The target is a YbaB/EbfC DNA-binding family protein from Kibdelosporangium.

Target sequence: MSPSLDDLAALHRRVAEISVSVTAPRKIVTVTVGQHGQITDLQFPSSAYLGLTPADLATTVMRTLRQAQAQARERVATLLAPVVPPHFDLTGPLPVETDEPDESGIFRKLIS

Starting antibody Fv, with the heavy chain (HC) and light chain (LC) each numbered sequentially: VH: EVQLVESGGGLVQPGGSLRLSCAASGFDISDNEMHWVRQAPGKGLEWVASIRPEFNLKSYADSVKGRFTISADTSKNTAYLQMNSLRAEDTAVYYCAREASHSFDYWGQGTLVTVSS VL: DIQMTQSPSSLSASVGDRVTITCRASQSIDIWLAWYQQKPGKAPKLLIYSASTLQSGVPSRFSGSRSGTDFTLTISSLQPEDFATYYCQQYSDEPLTFGQGTKVEIK

Here is the predicted structure of the unmutated complex.
Amino acid sequence: MSPSLDDLAALHRRVAEISVSVTAPRKIVTVTVGQHGQITDLQFPSSAYLGLTPADLATTVMRTLRQAQAQARERVATLLAPVVPPHFDLTGPLPVETDEPDESGIFRKLIS
Amino acid sequence: EVQLVESGGGLVQPGGSLRLSCAASGFDISDNEMHWVRQAPGKGLEWVASIRPEFNLKSYADSVKGRFTISADTSKNTAYLQMNSLRAEDTAVYYCAREASHSFDYWGQGTLVTVSS
Amino acid sequence: DIQMTQSPSSLSASVGDRVTITCRASQSIDIWLAWYQQKPGKAPKLLIYSASTLQSGVPSRFSGSRSGTDFTLTISSLQPEDFATYYCQQYSDEPLTFGQGTKVEIK
Repeated sequence: MSPSLDDLAALHRRVAEISVSVTAPRKIVTVTVGQHGQITDLQFPSSAYLGLTPADLATTVMRTLRQAQAQARERVATLLAPVVPPHFDLTGPLPVETDEPDESGIFRKLIS
Repeated sequence: EVQLVESGGGLVQPGGSLRLSCAASGFDISDNEMHWVRQAPGKGLEWVASIRPEFNLKSYADSVKGRFTISADTSKNTAYLQMNSLRAEDTAVYYCAREASHSFDYWGQGTLVTVSS
Repeated sequence: DIQMTQSPSSLSASVGDRVTITCRASQSIDIWLAWYQQKPGKAPKLLIYSASTLQSGVPSRFSGSRSGTDFTLTISSLQPEDFATYYCQQYSDEPLTFGQGTKVEIK
């Protein structure tokens, strides 16, 4: 059964709404990313970051970002699994083309 | 090779004091977070205190706050735990541990503290 | 404070058995959970950090997983050297807290 245009539109909206936040150990930093892994927010939820050198803080931010991006990829893959052909690989990085998120490339592959 | 060696444990009366040492080798404690974790005989693990020596940042479990003081001497590459007003429930093997990647990857052999009349 | 509820408290198993130990956090700790092995008279040894990442030198029969606030340590085929006590530990928030331990004994 092929998905309807309404079903695909609803799915596109749900993917576009994905937002994942990860907080580093000891609440050093919270990083939020969207469905493309793009950073949408970065917060220092406490003064704990003051206990790190700038280099250690930068490392912590980057590790936290990579974890947030991995969780976002997993969530996108979970949402798309019911409508994706069995051989299609959803585990890789998603295309990022614009500041306004657009999953049209993935939808085009799914429709073709 | 990374090593942590605790010393200073022993028998002490309630209300007494002891100072534990944790001598580190194979890494610089000023670049690491150092911890004390204790284990009462036949019981589980309990976190006690931590220090980030570079910033002299210290944290304590509620059970020891006000009685124990963690410190470090980076020139000797050694962390310390000053334990005052000791109680019977402080009886335990005290381990020092290094935190790397936010987990305890190296532990010392432990030193026994017995608080008894 | 974050409580770590570990189960079972003890279990008996034979060499070759698949062993599963669980740990539940009282609130979210993201993936910031470690598993330790401790043998009598010895310091704990780190097995797994970040819920599922194997520490260097730890055999691949050990694995960890997460579902929400539920964490699992699995030993796929128990070996004689694996009879020990296992602890989970969260390092998301201070105070750092441990589960009460699971003793794995020879059946």

All structures and binding changes described here are computational predictions, unconfirmed by experiment.

## Mutant 1

HC Phe55Trp + HC Leu57Asp gives a large predicted loss against the starting design, which remains the running best. HC Phe55 originally lies against target Gly51, Leu52 and Thr53, and HC Leu57 also touches that glycine. The mutant cannot be placed reliably. A larger ring may crowd this patch, or a charge may suit it poorly.

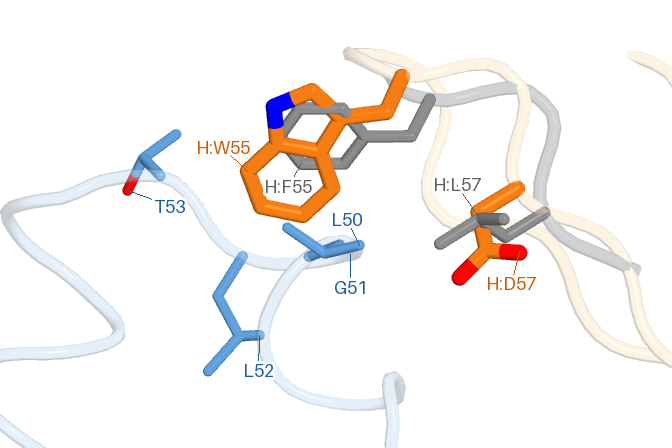
HC Phe55Trp + HC Leu57Asp near target Gly51, Leu52 and Thr53, with old side chains gray, new ones orange and target residues blue. Dashes in these pictures mark polar contacts in a single prediction; the text goes by what most predictions agree on, which may be fewer bonds.

## Mutant 2

With HC His102Tyr, predicted binding is improved. Histidine touches only target Pro25, whereas tyrosine also reaches target Arg26, Ile28 and Thr60 and hydrogen-bonds to the threonine. The longer aromatic side chain probably covers this surface more completely. This mutant becomes the running best.

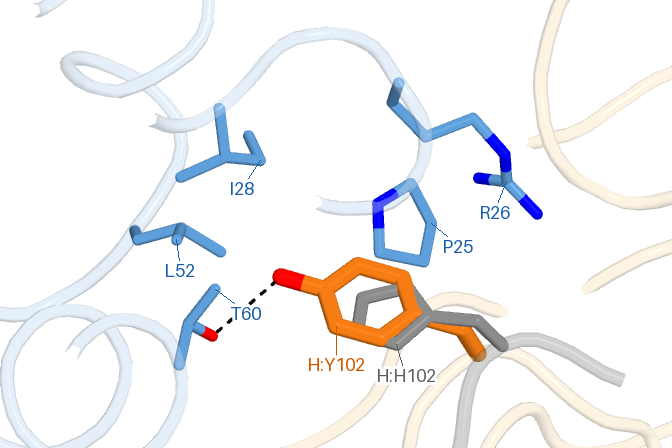
HC His102Tyr among target Pro25, Arg26, Ile28 and Thr60.

## Mutant 3

HC Phe55Tyr + HC Tyr102Leu is far inferior by the score and is discarded. It adds a hydroxyl to the ring facing target Gly51 to Thr53 and removes the ring spanning target Pro25 and Thr60. Lost aromatic packing is a plausible cause, but no dependable complex emerges, and either replacement could be responsible.

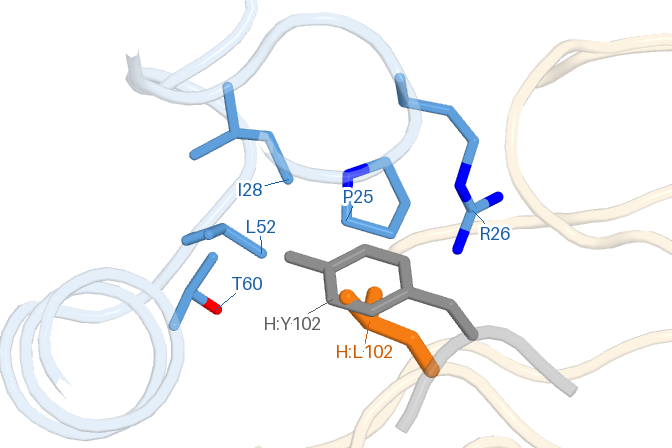
HC Tyr102Leu beside target Pro25, Arg26, Ile28 and Thr60.

## Mutant 4

HC Tyr102Phe + LC Asp30Glu leaves predicted binding essentially unchanged, so the running best stays. Phenylalanine keeps tyrosine's packing partners, loses the hydrogen bond to target Thr60 and bonds through its backbone to target Arg26. LC Glu30 rests against target Val22, giving up aspartate's hydrogen bond to target Gln71. Target Arg63 loses its bond with HC Ser101 but gains contact with LC Trp32. The ring at HC 102 may matter more than the hydroxyl, although the replacements could offset each other.

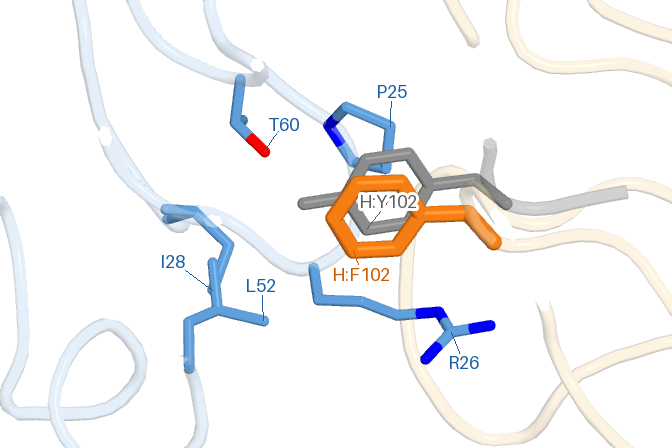
HC Tyr102Phe with target Pro25, Arg26, Ile28 and Thr60.

## Mutant 5

HC Phe55Asn + LC Ile31Thr underperforms in silico and is not kept. Both replacements trade packing for hydrogen bonding: HC Asn55 bonds to the backbone of target Gly51, and LC Thr31 to target Gln67. HC Ser101 also loses its bond to target Arg63, and HC Tyr102 its contact with target Arg26. Polar groups must shed water to pair up, so the new bonds may not repay the lost nonpolar contact.

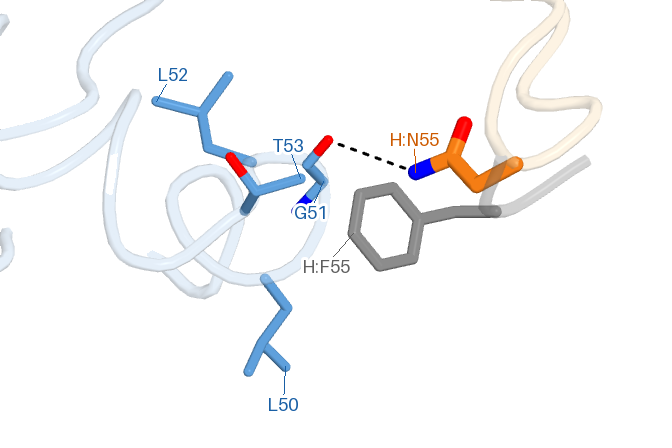
HC Phe55Asn beside target Leu50, Gly51, Leu52 and Thr53.

## Mutant 6

LC Asp30Leu sharply reduces predicted binding and is dropped. Leucine cannot reproduce aspartate's hydrogen bond to target Gln71, and the mutant's binding mode is uncertain. Mutant 4 loses the same bond without a net penalty, so the likelier problem is a nonpolar side chain at a position suited to polar ones.

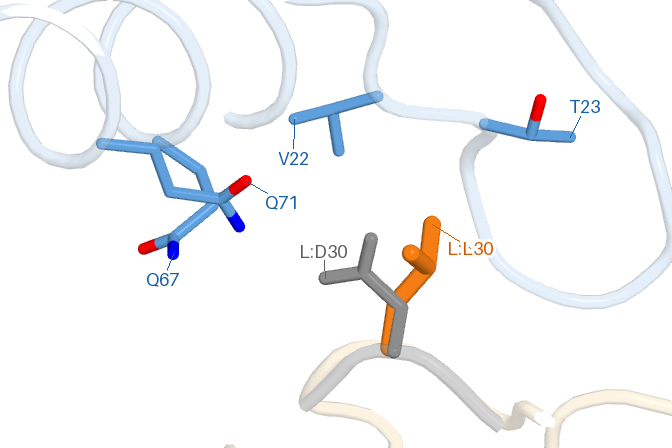
LC Asp30Leu, superimposed on the earlier design's pose, near target Val22, Thr23, Gln67 and Gln71.

## Mutant 7

For HC Tyr102Ser + LC Leu96Ile, the result is a predicted loss, and neither is retained. Serine makes no persistent contact where tyrosine covers target Pro25, Arg26, Ile28 and Thr60. LC Ile96 only grazes target Arg26, against which leucine sits snugly. Thinner packing at either position could explain the decline.

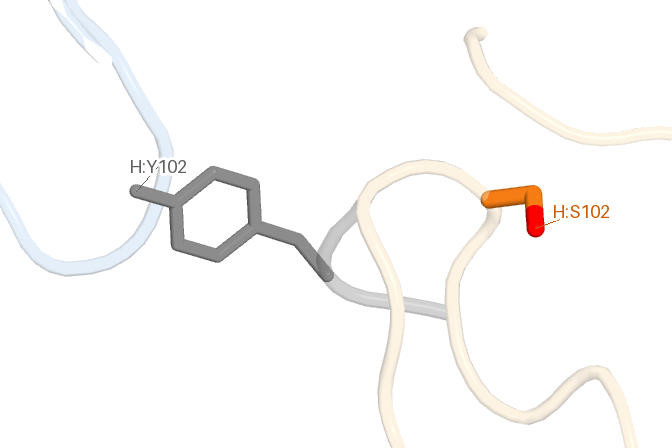
HC Tyr102Ser, with the old binder overlaid on the new pose and no target residue near enough to draw.

## Mutant 8

HC Tyr102Trp + LC Ile31Lys underperforms by a wide margin in silico and is set aside. No reliable arrangement is found, leaving the new contacts unknown. Tryptophan may be too bulky for the space by target Pro25 and Thr60, while flexible, charged lysine may poorly replace isoleucine against target Gln67.

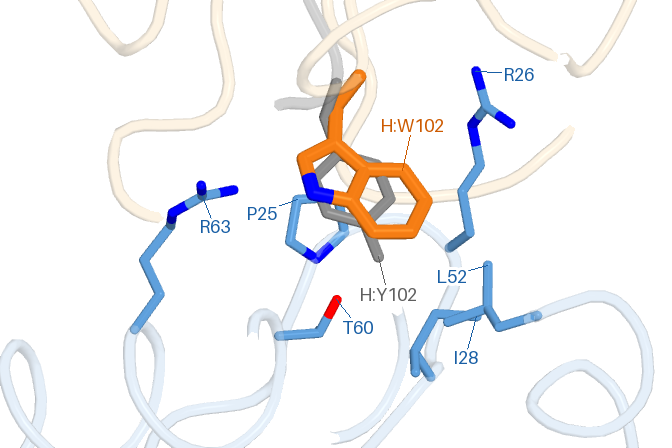
HC Tyr102Trp near target Pro25, Arg26, Ile28, Thr60 and Arg63.

## Mutant 9

LC Trp32Leu brings a large predicted loss, so tryptophan stays. Its indole lies along target Thr23, Ala24 and Pro25 and hydrogen-bonds to the threonine's backbone. Leucine offers neither a broad flat face nor a side-chain donor, which probably explains why the mutant finds no convincing fit.

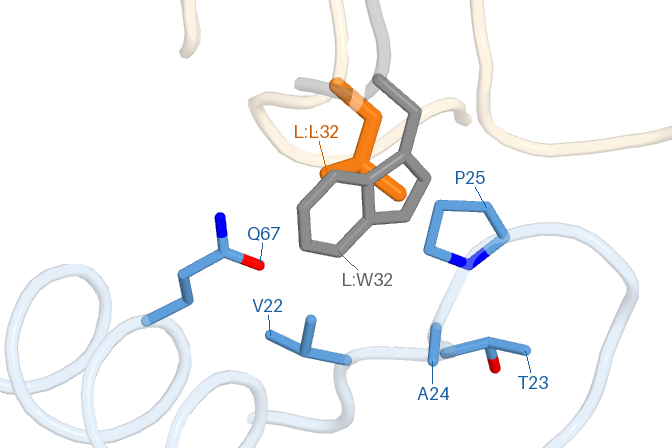
LC Trp32Leu alongside target Thr23, Ala24, Pro25 and Gln67.

## Mutant 10

HC Arg52Gly is inferior by the score and is not carried forward. Arginine forms a salt bridge with target Asp56, whereas glycine has no lasting contact. HC Phe55 also loses its packing against target Gly51 and Leu52, suggesting that arginine both pairs a charge and helps position the nearby ring.

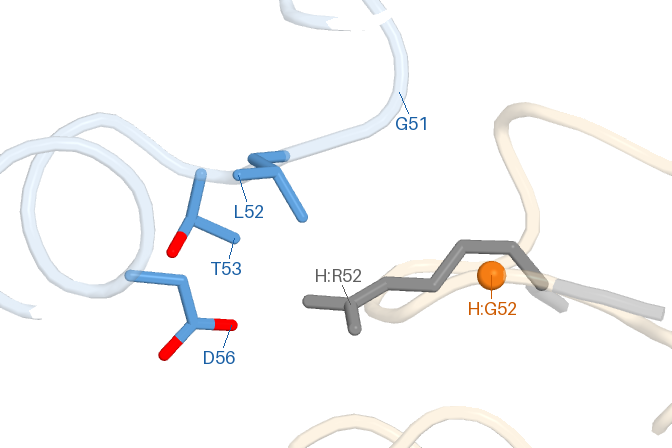
HC Arg52Gly with target Gly51, Leu52, Thr53 and Asp56.

## Mutant 11

With LC Asp93Arg, predicted binding is greatly reduced, and the running best stands. Aspartate forms a salt bridge with target Lys27. Arginine would bring like charges together, so repulsion is a reasonable inference, though the modelled complex is too uncertain to show it.

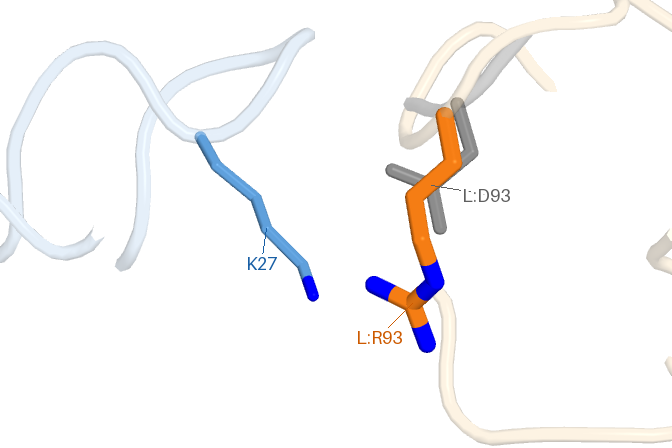
LC Asp93Arg beside target Lys27.

## Mutant 12

LC Asp93Trp is far inferior by the score and is rejected. It too yields no trustworthy placement. Since tryptophan is neutral, repulsion cannot explain both results at this position. Each replacement removes the acidic partner of target Lys27 and adds considerable bulk, and either effect could matter.

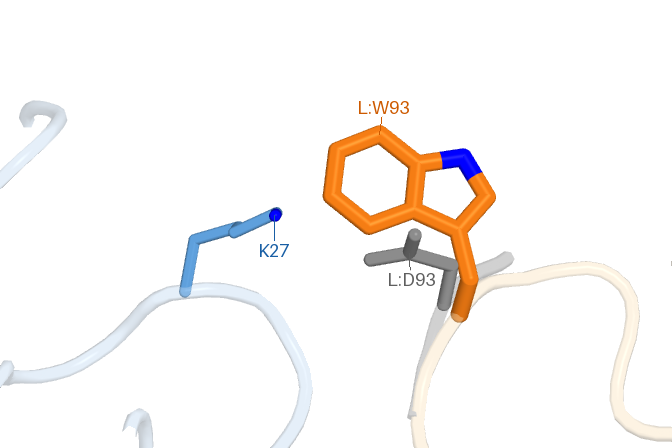
LC Asp93Trp beside target Lys27.

## Mutant 13

HC Tyr102Leu + LC Leu96Met produces a large predicted loss and is discarded. HC Leu102 still touches target Pro25 and Ile28 but no longer Arg26 or Thr60, and LC Met96 merely brushes target Arg26. The LC Tyr91 backbone bond to that arginine disappears, as does the salt bridge from LC Asp93 to target Lys27.

Meanwhile, HC Arg52 gains contact with target Gly51, and HC Phe55 exchanges target Leu52 for Leu50. The serine-containing mutant 7 suffers less, so this wider rearrangement may matter more than side-chain size alone.

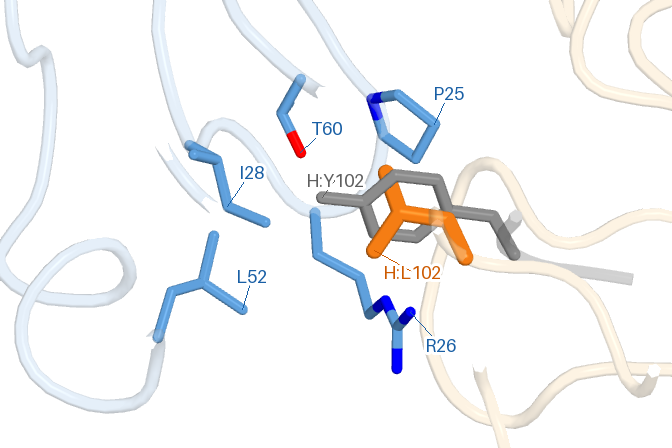
HC Tyr102Leu among target Pro25, Arg26, Ile28 and Thr60.

## Mutant 14

LC Asp30Asn + LC Ser92Thr outperforms the running best in silico and takes its place. LC Asn30 preserves the hydrogen bond to target Gln71 without a charge, and LC Thr92 preserves the backbone-to-backbone bond with target Arg26. Elsewhere, HC Arg52 gains a hydrogen bond to the backbone of target Gly51. That bond also appears in mutant 13, so the contacts do not fully explain the gain, and neither replacement can be credited alone.

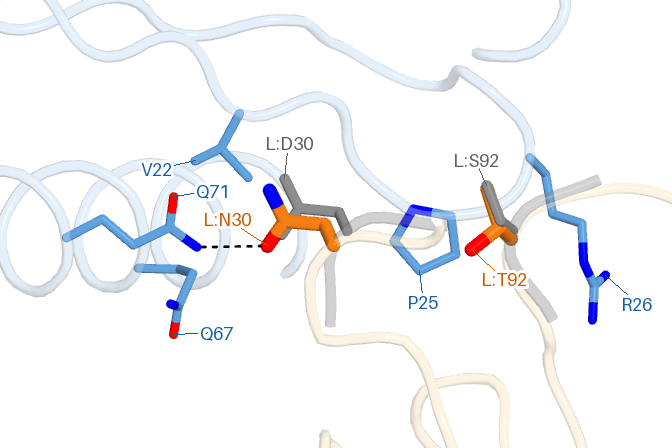
LC Asp30Asn + LC Ser92Thr near target Pro25, Arg26, Gln67 and Gln71.

## Mutant 15

LC Ile31Val + LC Glu94Leu gives a predicted gain and becomes the running best. Valine keeps isoleucine's contact with target Gln67, which LC Trp32 now also reaches, perhaps because its neighbour is smaller. LC Glu94 forms a salt bridge with target Arg26 in the starting design but hardly reaches it by this stage, and leucine is equally peripheral. Removing that acid may therefore cost little. LC Leu96 loses its packing against the same arginine, and the separate contributions remain unresolved.

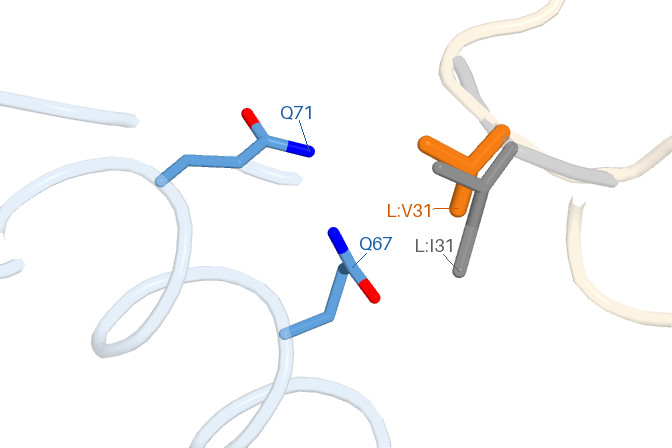
LC Ile31Val beside target Gln67 and Gln71.

## What the predictions favor

The best design overall is mutant 15, carrying HC His102Tyr + LC Asp30Asn + LC Ile31Val + LC Ser92Thr + LC Glu94Leu. It is far superior to the start by the score, and its interface is modelled with confidence.

Final sequence: VH: EVQLVESGGGLVQPGGSLRLSCAASGFDISDNEMHWVRQAPGKGLEWVASIRPEFNLKSYADSVKGRFTISADTSKNTAYLQMNSLRAEDTAVYYCAREASYSFDYWGQGTLVTVSS VL: DIQMTQSPSSLSASVGDRVTITCRASQSINVWLAWYQQKPGKAPKLLIYSASTLQSGVPSRFSGSRSGTDFTLTISSLQPEDFATYYCQQYTDLPLTFGQGTKVEIK

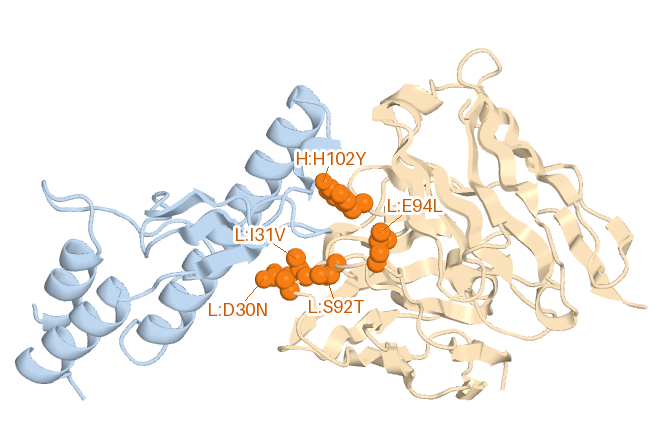
The whole final complex, with the target pale blue, the binder pale orange and side chains that differ from the start as orange spheres.

The predictions favor a binder that surrounds the target loop at Pro25 and Arg26. HC Glu33 and HC Glu99, never varied here, pair with the arginine, while LC Tyr91 and LC Thr92 hold it through their backbones. Aromatic rings cover the proline, with tryptophan favored at LC 32 and tyrosine, or possibly phenylalanine, at HC 102.

Around this core, the preferred design has arginine at HC 52 for target Asp56 and phenylalanine at HC 55 for target Gly51 to Thr53. It places a polar residue at LC 30 by target Gln71 and a compact nonpolar one at LC 31 by target Gln67. Aspartate is favored over bulky residues at LC 93, although its salt bridge is not among the final contacts.

The predictions argue against removing these rings or the HC 52 arginine, putting leucine at LC 30 and, on evidence from paired replacements only, enlarging HC 55 or HC 102 to tryptophan.